The target is a PaaI family thioesterase from an Anaerolineae bacterium.

Target sequence: MTHQPIPQMTIEALNAACKNTAMEVMGIEAIAIDDEQIELHMPITNAARQPMGLMHGGINMLLAETAASMHSAYLADMTKEAPVGIEINGSHLRSARDGTVKTVGRVLRRTRSLVFHQVDIYHMESGQLLCSARVTNFFKPLPGTNSADG

Starting nanobody, numbered sequentially along the chain: QVQLVESGGGLVQPGGSLRLSCAASGFTISIATMAWFRQAPGKEREGVSWLFPGFGLTTYVDSVKDRFTISRHNANNTVYLQMNMLKPEDTAIYYCAAILYRARGGRRDVEVYWGQGTQVTVSS

Predicted structure:
Amino acid sequence: MTHQPIPQMTIEALNAACKNTAMEVMGIEAIAIDDEQIELHMPITNAARQPMGLMHGGINMLLAETAASMHSAYLADMTKEAPVGIEINGSHLRSARDGTVKTVGRVLRRTRSLVFHQVDIYHMESGQLLCSARVTNFFKPLPGTNSADG
Amino acid sequence: QVQLVESGGGLVQPGGSLRLSCAASGFTISIATMAWFRQAPGKEREGVSWLFPGFGLTTYVDSVKDRFTISRHNANNTVYLQMNMLKPEDTAIYYCAAILYRARGGRRDVEVYWGQGTQVTVSS
Repeated sequence: MTHQPIPQMTIEALNAACKNTAMEVMGIEAIAIDDEQIELHMPITNAARQPMGLMHGGINMLLAETAASMHSAYLADMTKEAPVGIEINGSHLRSARDGTVKTVGRVLRRTRSLVFHQVDIYHMESGQLLCSARVTNFFKPLPGTNSADG
Repeated sequence: QVQLVESGGGLVQPGGSLRLSCAASGFTISIATMAWFRQAPGKEREGVSWLFPGFGLTTYVDSVKDRFTISRHNANNTVYLQMNMLKPEDTAIYYCAAILYRARGGRRDVEVYWGQGTQVTVSS
């Protein structure tokens, strides 16, 4: 028996889901999404800065995790599975103090149970690559929702 | 502790309506995917309706589309399933489920919690 497709996550729905979360506080906004990638924008404000005034390197990991998690949820059939982040790594390549960052999360590989993203974070004003990251999400089957699983 | 308690089941004539309730405790329902499943005699448990967190997107199995409506009332931490135009095929035990991300303990980051079920019987 089939069911109605889950309503496709629109940019409006993704951004509405950010209310009352760290993503709203940081000013993270989803800009575009499709089957291959997601794009986020974020202004560099004091919420993102470390004590010396640069964007905190950990914000790169926050952005990478956010992009991959949102895109994994977009790809999933969430009536049957839930994406769970299981690994993230990245290289911090350049610093930024002000301006806006663009995060692009692209699918590197999708298997039955895993999705691997390449996530690149750019300083929009200079065009420089700030961080290159990889994120892995596992599509965890929801227990007791399929006939074979308990 | 997470608990889900269903109510509102009963015997109803074909074409009738029922509203099921699922009172939740131990978590805030707006952060979970809340769902209704059902199990008819001799059949496997099947998903019926889902209400996703945040914006509140919903989806339904095709057989109940336009007849059933899932909703929530956050102030009393309760999820509802309004069932209209009921058919004998809708006869089943209906279960409330919560799909919830958990931060504590073990290797599990996502858990599914189940209520004990409420019987719906559609018969003339």

All structures here are models, and every effect on binding is predicted from them rather than measured.

## Round 1: positions 55 and 57

Phe55Tyr + Leu57Phe, both in CDR2, is computed to be about neutral. Tyr55 keeps the old ring's contacts with target helix residues Ala13 and Ala16 and adds Ala17. Leu57 only grazes the target, whereas Phe57 rests against its Ile6 and Ala13. The larger side chains fit, but the extra contact brings no clear advantage, so the starting sequence remains the working design.

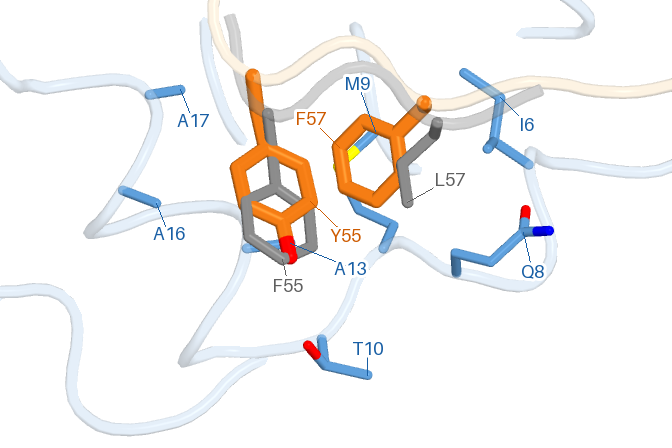
Phe55Tyr + Leu57Phe near target Ile6, Ala13, Ala16 and Ala17, with old side chains gray, new ones orange and target residues blue. These views use one predicted model apiece and draw its polar contacts as dashes; a bond that most other predictions lack is treated as absent in the text.

## Round 2: position 101

Tyr101Gln, in CDR3, gives a large predicted loss. The tyrosine hydrogen-bonds to the backbone of Pro83 in a target strand, and with glutamine the nanobody cannot be placed reliably. Glutamine can also donate a hydrogen bond, but probably lacks the reach and rigidity needed here.

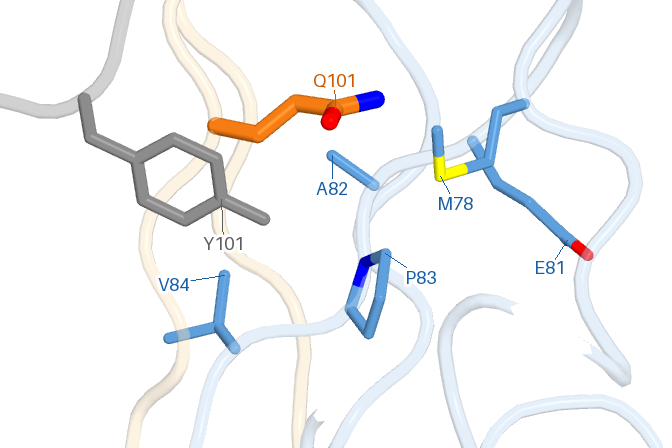
Tyr101Gln overlaid on the earlier pose, near target Ala82, Pro83 and Val84.

## Round 3: positions 33 and 107

Thr33Ile + Arg107Leu is computed to be strongly unfavorable. Neither Thr33 in CDR1 nor Arg107 in CDR3 touches the target consistently, yet making both hydrophobic leaves no dependable binding mode. The contacts explain neither the loss nor which mutation causes it.

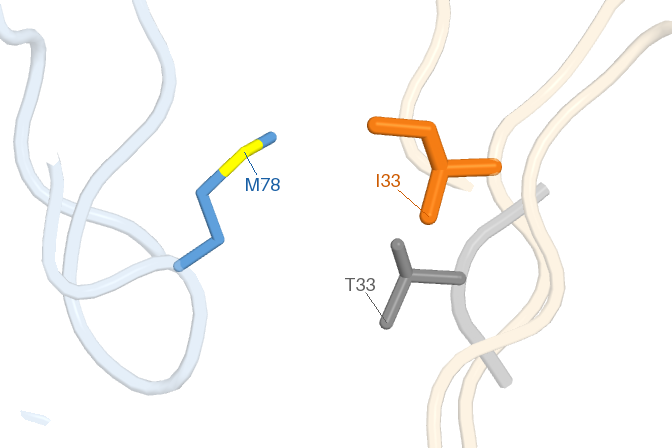
Thr33Ile beside target Met78.

## Round 4: position 33

Thr33Ile alone also brings a large predicted loss. The pose is again uncertain, so this mutation is enough to account for the previous result, and Arg107Leu remains unjudged. With no steady target contact to lose, Thr33 may matter because its small, polar side chain supports the neighboring binding loops.

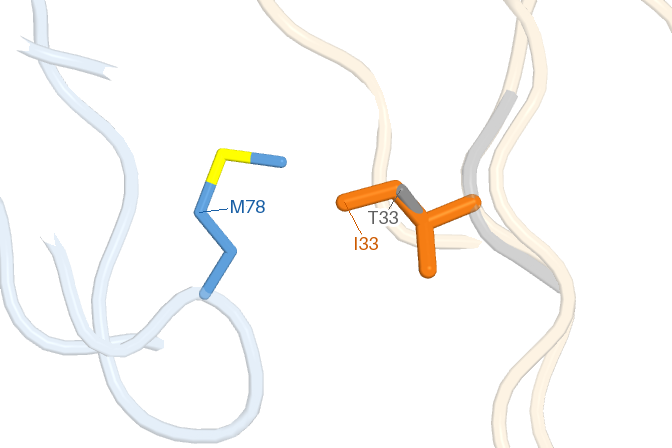
Thr33Ile overlaid on the earlier pose, beside target Met78.

## Round 5: positions 59 and 110

For Thr59Leu + Val110Met, the predicted loss is large. Thr59 in CDR2 lies against target Ile6, while Val110 in CDR3 touches target Ala82 and makes a backbone hydrogen bond to target Lys140. The variant finds no convincing pose. Both mutations replace a compact, beta-branched residue with a longer one, so either could crowd the interface.

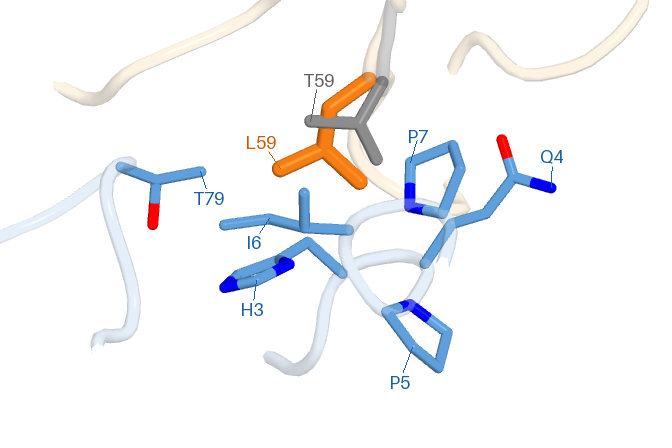
Thr59Leu overlaid on the earlier pose, near target residues His3 to Pro7 and Thr79.

## Round 6: position 101

Tyr101Phe is computed to be highly unfavorable. Only the hydroxyl is removed, and with it the means of hydrogen-bonding to target Pro83, but the model can no longer settle on a pose. Taken with the glutamine result, this suggests that the site needs both parts of tyrosine: the donor and the ring that positions it.

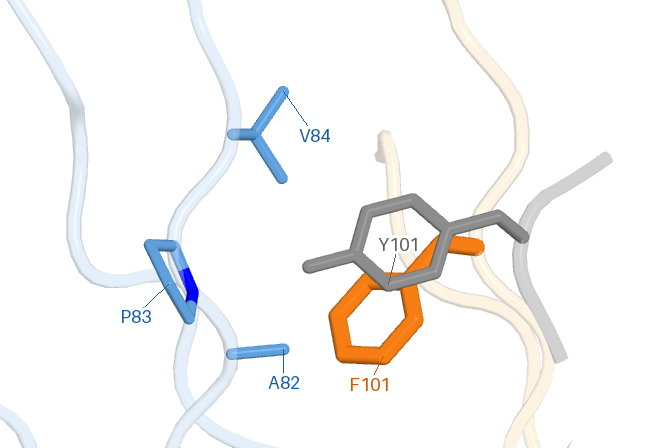
Tyr101Phe overlaid on the earlier pose, near target Ala82, Pro83 and Val84.

## Round 7: positions 55 and 99

Phe55Tyr + Ile99Arg produces a large predicted loss. No reliable complex forms to replace the contacts of Phe55 with the target helix and of CDR3's Ile99 with target Leu142. Tyr55 was tolerated in round 1, albeit with another partner, so suspicion falls on Arg99, which brings a charge to a hydrophobic contact.

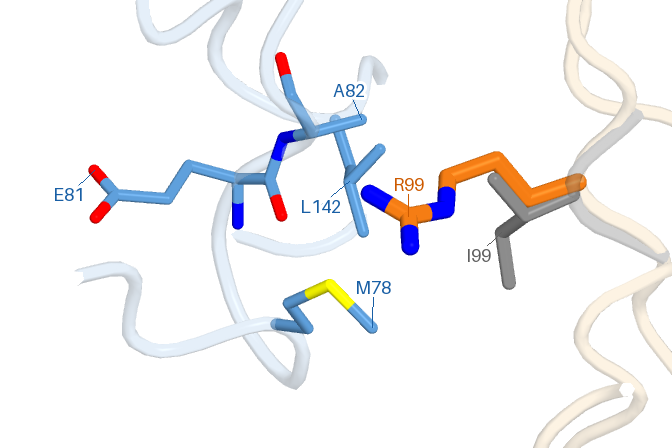
Ile99Arg overlaid on the earlier pose, near target Met78, Ala82 and Leu142.

## Round 8: positions 54 and 108

Gly54Ala + Arg108Glu gives a predicted gain and becomes the working design. Neither original residue has a steady target contact. Now Ala54 in CDR2 forms a backbone-to-backbone hydrogen bond with target Ala17, while Glu108 in CDR3 just brushes target Val84 and Gly85.

Next door, the nanobody's Phe55 gives up target Ala16 for Met9, Ala17 and Met78, a broader hydrophobic seat. Alanine has less backbone freedom than glycine and may hold CDR2 in a shape that seats this ring better. The charge reversal could also contribute, and the two effects are not separated.

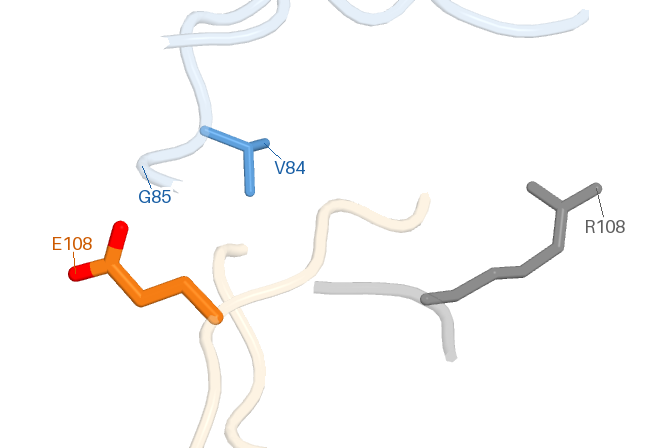
Arg108Glu near target Val84 and Gly85, with the old binder overlaid on the new pose.

## Round 9: position 55

With Phe55Thr comes a large predicted loss. The phenylalanine spans target Met9, Ala13, Ala17 and Met78, and the threonine variant has no trustworthy pose. A short, partly polar side chain presumably cannot cover this nonpolar patch.

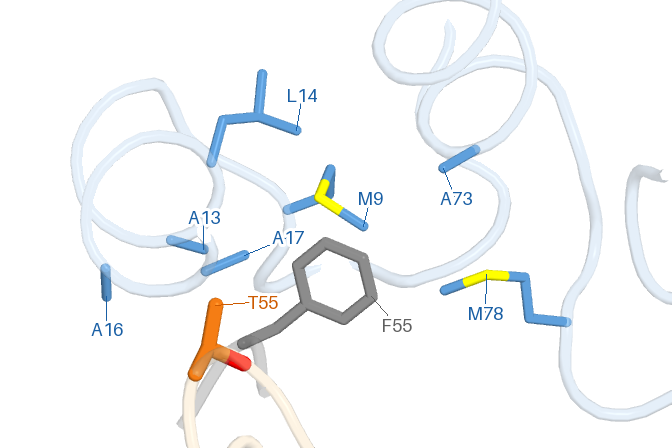
Phe55Thr overlaid on the earlier pose, near target Met9, Ala13, Ala17 and Met78.

## Round 10: positions 52 and 99

Phe52Arg + Ile99Pro is computed to be very unfavorable. Phe52 in CDR2 normally sits against target Ile6 and Met78, and Ile99 against target Leu142; without them, docking is uncertain. Arginine puts a charge among greasy side chains, and proline may distort the base of CDR3. Either could be responsible.

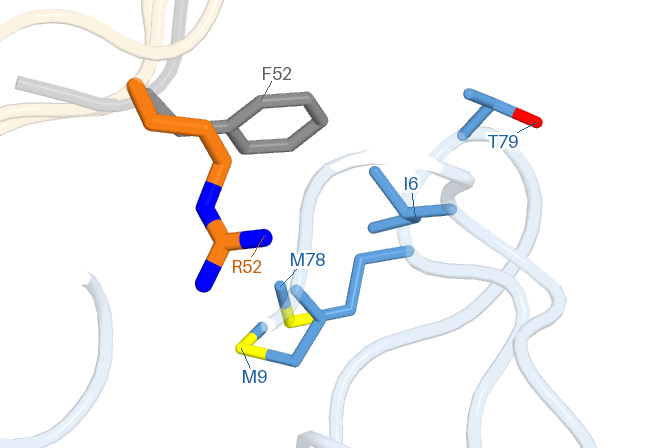
Phe52Arg overlaid on the earlier pose, near target Ile6, Met9, Met78 and Thr79.

## Round 11: position 57

Leu57Met results in a predicted loss. In the working design, Leu57 contacts target Gln8, Met9 and Ala13, whereas methionine lies along target Pro7 and Met9. Ala54 also loses its hydrogen bond, and Phe55 loses target Met78. The flexible, unbranched side chain seems to brace CDR2 less well, so hydrophobicity alone is probably not enough here.

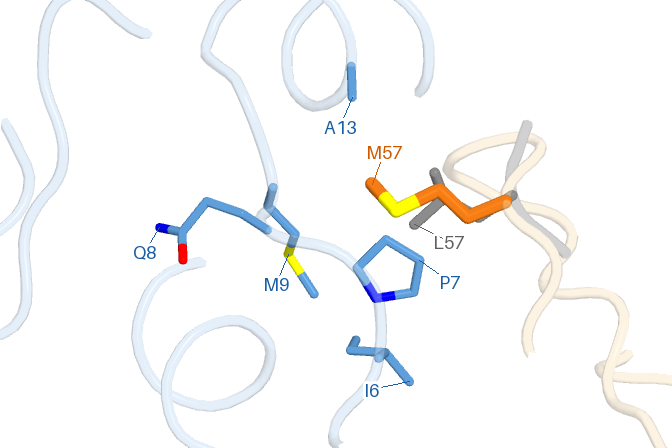
Leu57Met near target Pro7, Gln8, Met9 and Ala13.

## Round 12: positions 52 and 110

The predicted loss from Phe52Leu + Val110Ile is large. Leu52 keeps target Met78 but not Ile6. Ile110 touches target Ala82, Val84 and Lys140, but lacks valine's backbone hydrogen bond to Lys140.

New hydrogen bonds form to the target's N-terminal Thr2 and Gln4, while Ala54 loses its bond to target Ala17 and Phe55 loses target Met78. Bonds to a probably mobile tail appear to be poor compensation, though the blame cannot be assigned to one mutation.

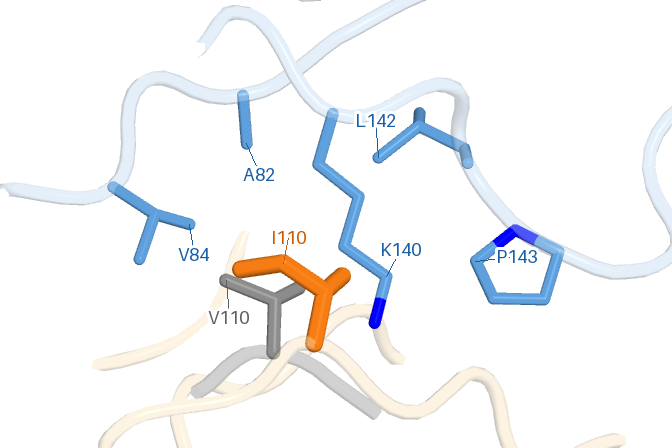
Val110Ile near target Ala82, Val84 and Lys140.

## Round 13: positions 54 and 99

Ala54Arg + Ile99Ser leads to a large predicted loss. The variant cannot be docked with confidence. Arginine may be too bulky where Ala54 approaches the backbone of target Ala17, and serine offers target Leu142 little nonpolar surface. Each replacement of Ile99 so far has fared badly, but always alongside another mutation.

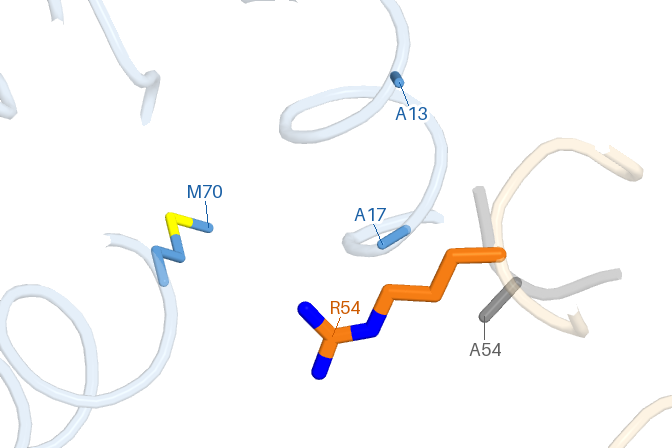
Ala54Arg overlaid on the earlier pose, near target Ala13, Ala17 and Met70.

## Round 14: position 53

Pro53Ala, in CDR2, is computed to be favorable and joins the working design. Neither proline nor alanine makes steady contact with the target, but nearby Phe55 now also reaches target Ala73. The benefit is therefore likely to be indirect: removing proline's backbone constraint may let the loop settle that ring further into its patch.

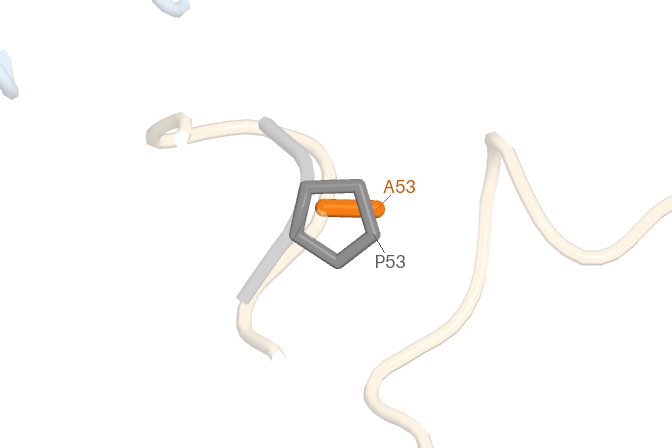
Pro53Ala, with no target residue close enough to be drawn.

## Round 15: positions 52 and 57

Phe52Val + Leu57Gln carries a large predicted loss. Val52 retains target Met78 but loses Ile6. Gln57 leaves target Gln8 and Met9 for Ile6 and Pro7, hydrogen-bonding to the Pro7 backbone. The nanobody shifts, its Phe55 loses target Ala13 and Met78, and its Thr58 loses a backbone hydrogen bond to target Gln8. Together, the smaller and more polar residues seem to undermine the hydrophobic cluster in CDR2.

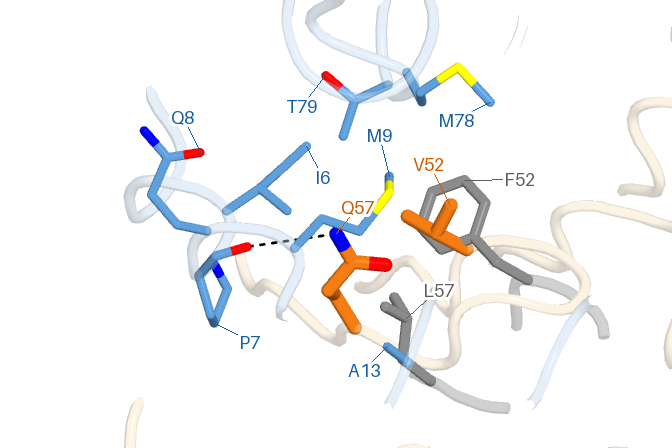
Phe52Val + Leu57Gln near target Ile6, Pro7, Gln8, Met9 and Met78.

## Round 16: positions 55 and 109

Phe55Trp + Asp109Phe is computed to be unfavorable. Tryptophan keeps most of the phenylalanine's contacts, trading target Ala13 for Met70. In CDR3, however, Asp109's salt bridge to target Lys140 disappears, and Phe109 finds no steady partner. Val110's backbone hydrogen bond to that lysine goes too, as does Val112's contact with target Leu142. The damage seems concentrated around position 109, although tryptophan is not tested alone.

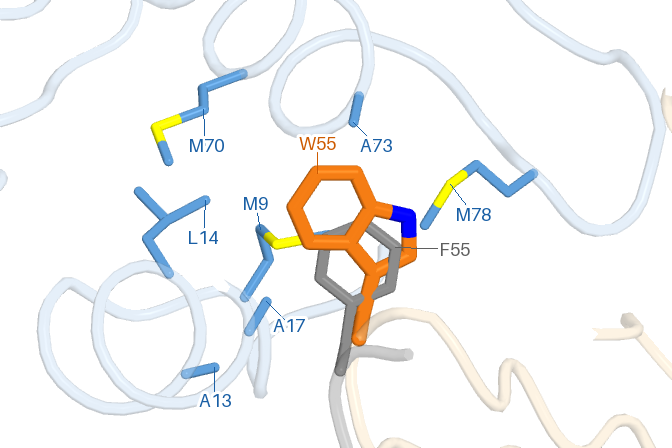
Phe55Trp near target Met9, Ala13, Leu14, Ala17, Met70, Ala73 and Met78.

## Round 17: positions 52 and 59

A large predicted loss follows Phe52Gln + Thr59Asn. Gln52 touches target Met78 but not Ile6, while Asn59 settles against target Met78 and Thr79, a region Thr59 only skims. The pose moves, again costing Phe55 its contacts with target Ala13 and Met78, and Thr58 its hydrogen bond. The resemblance to round 15 points to the missing Phe52 ring, without isolating it.

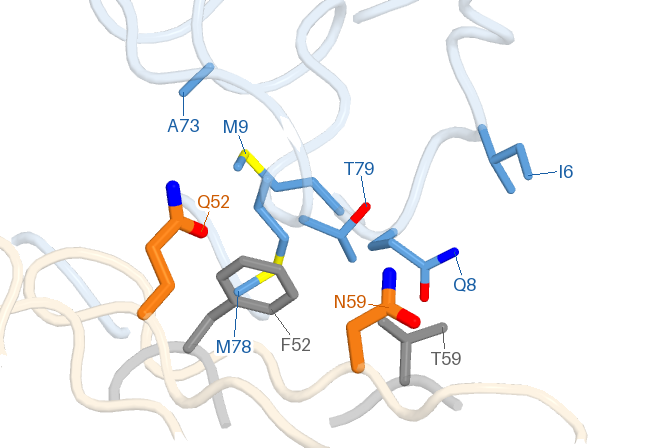
Phe52Gln + Thr59Asn near target Ile6, Met78 and Thr79.

## Round 18: position 55

Phe55Leu gives a predicted loss. Phenylalanine contacts target Met9, Ala13, Leu14, Ala17, Ala73 and Met78, while leucine keeps only Met9. Leucine still supports a pose, which threonine did not in an earlier background, but it appears too small to span the patch.

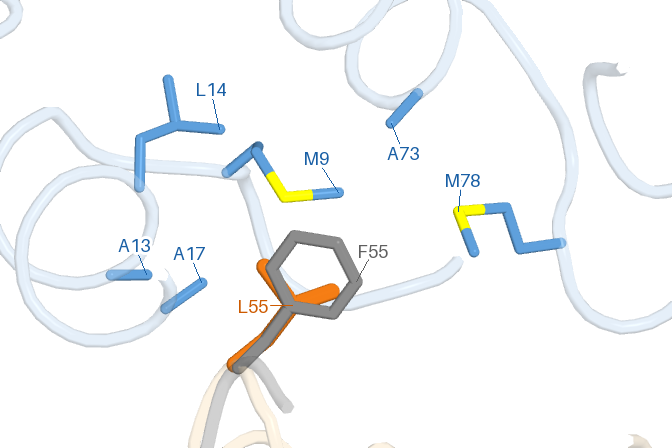
Phe55Leu near target Met9, Ala13, Leu14, Ala17, Ala73 and Met78.

## What the target wants

The best design is the one from round 14, carrying Pro53Ala + Gly54Ala + Arg108Glu. It has a confidently modelled interface and a large predicted gain over the start.

Final sequence: QVQLVESGGGLVQPGGSLRLSCAASGFTISIATMAWFRQAPGKEREGVSWLFAAFGLTTYVDSVKDRFTISRHNANNTVYLQMNMLKPEDTAIYYCAAILYRARGGREDVEVYWGQGTQVTVSS

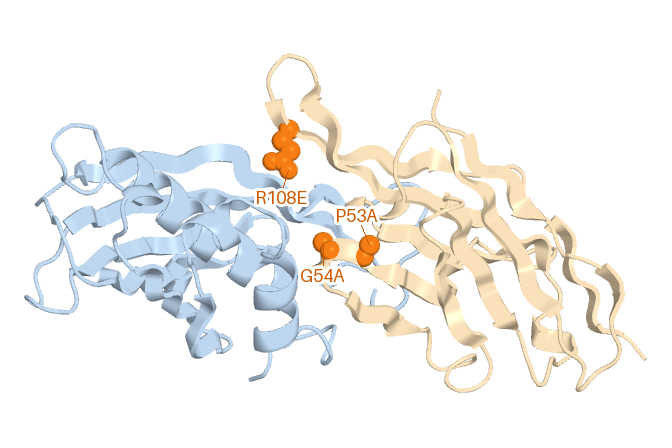
The final complex, with the target pale blue, the binder pale orange and the mutated side chains as orange spheres.

In CDR2, the predictions favor a broad aromatic ring at position 55, covering the target's hydrophobic patch from Met9 and the Ala13 to Ala17 helix across to Ala73 and Met78. Phenylalanine is best supported. Beside it, Leu57 rests on target Gln8 and Met9, and Phe52 bridges target Ile6 and Met78. Alanines at 53 and 54 appear to help by shaping the loop, although Ala54 was only introduced together with Glu108.

In CDR3, they favor Tyr101 for its hydrogen bond to target Pro83. Paired mutations also argue, less firmly, for keeping nonpolar Ile99 against target Leu142, acidic Asp109 opposite target Lys140, and compact Val110 with its backbone bonded to that lysine.

The predictions disfavor shrinking the CDR2 aromatics, putting polar or charged groups at the hydrophobic contacts, removing the Tyr101 hydroxyl, and replacing Thr33 with isoleucine. Added contacts are no guarantee of a predicted gain, especially when they pull Phe55 away from target Met78.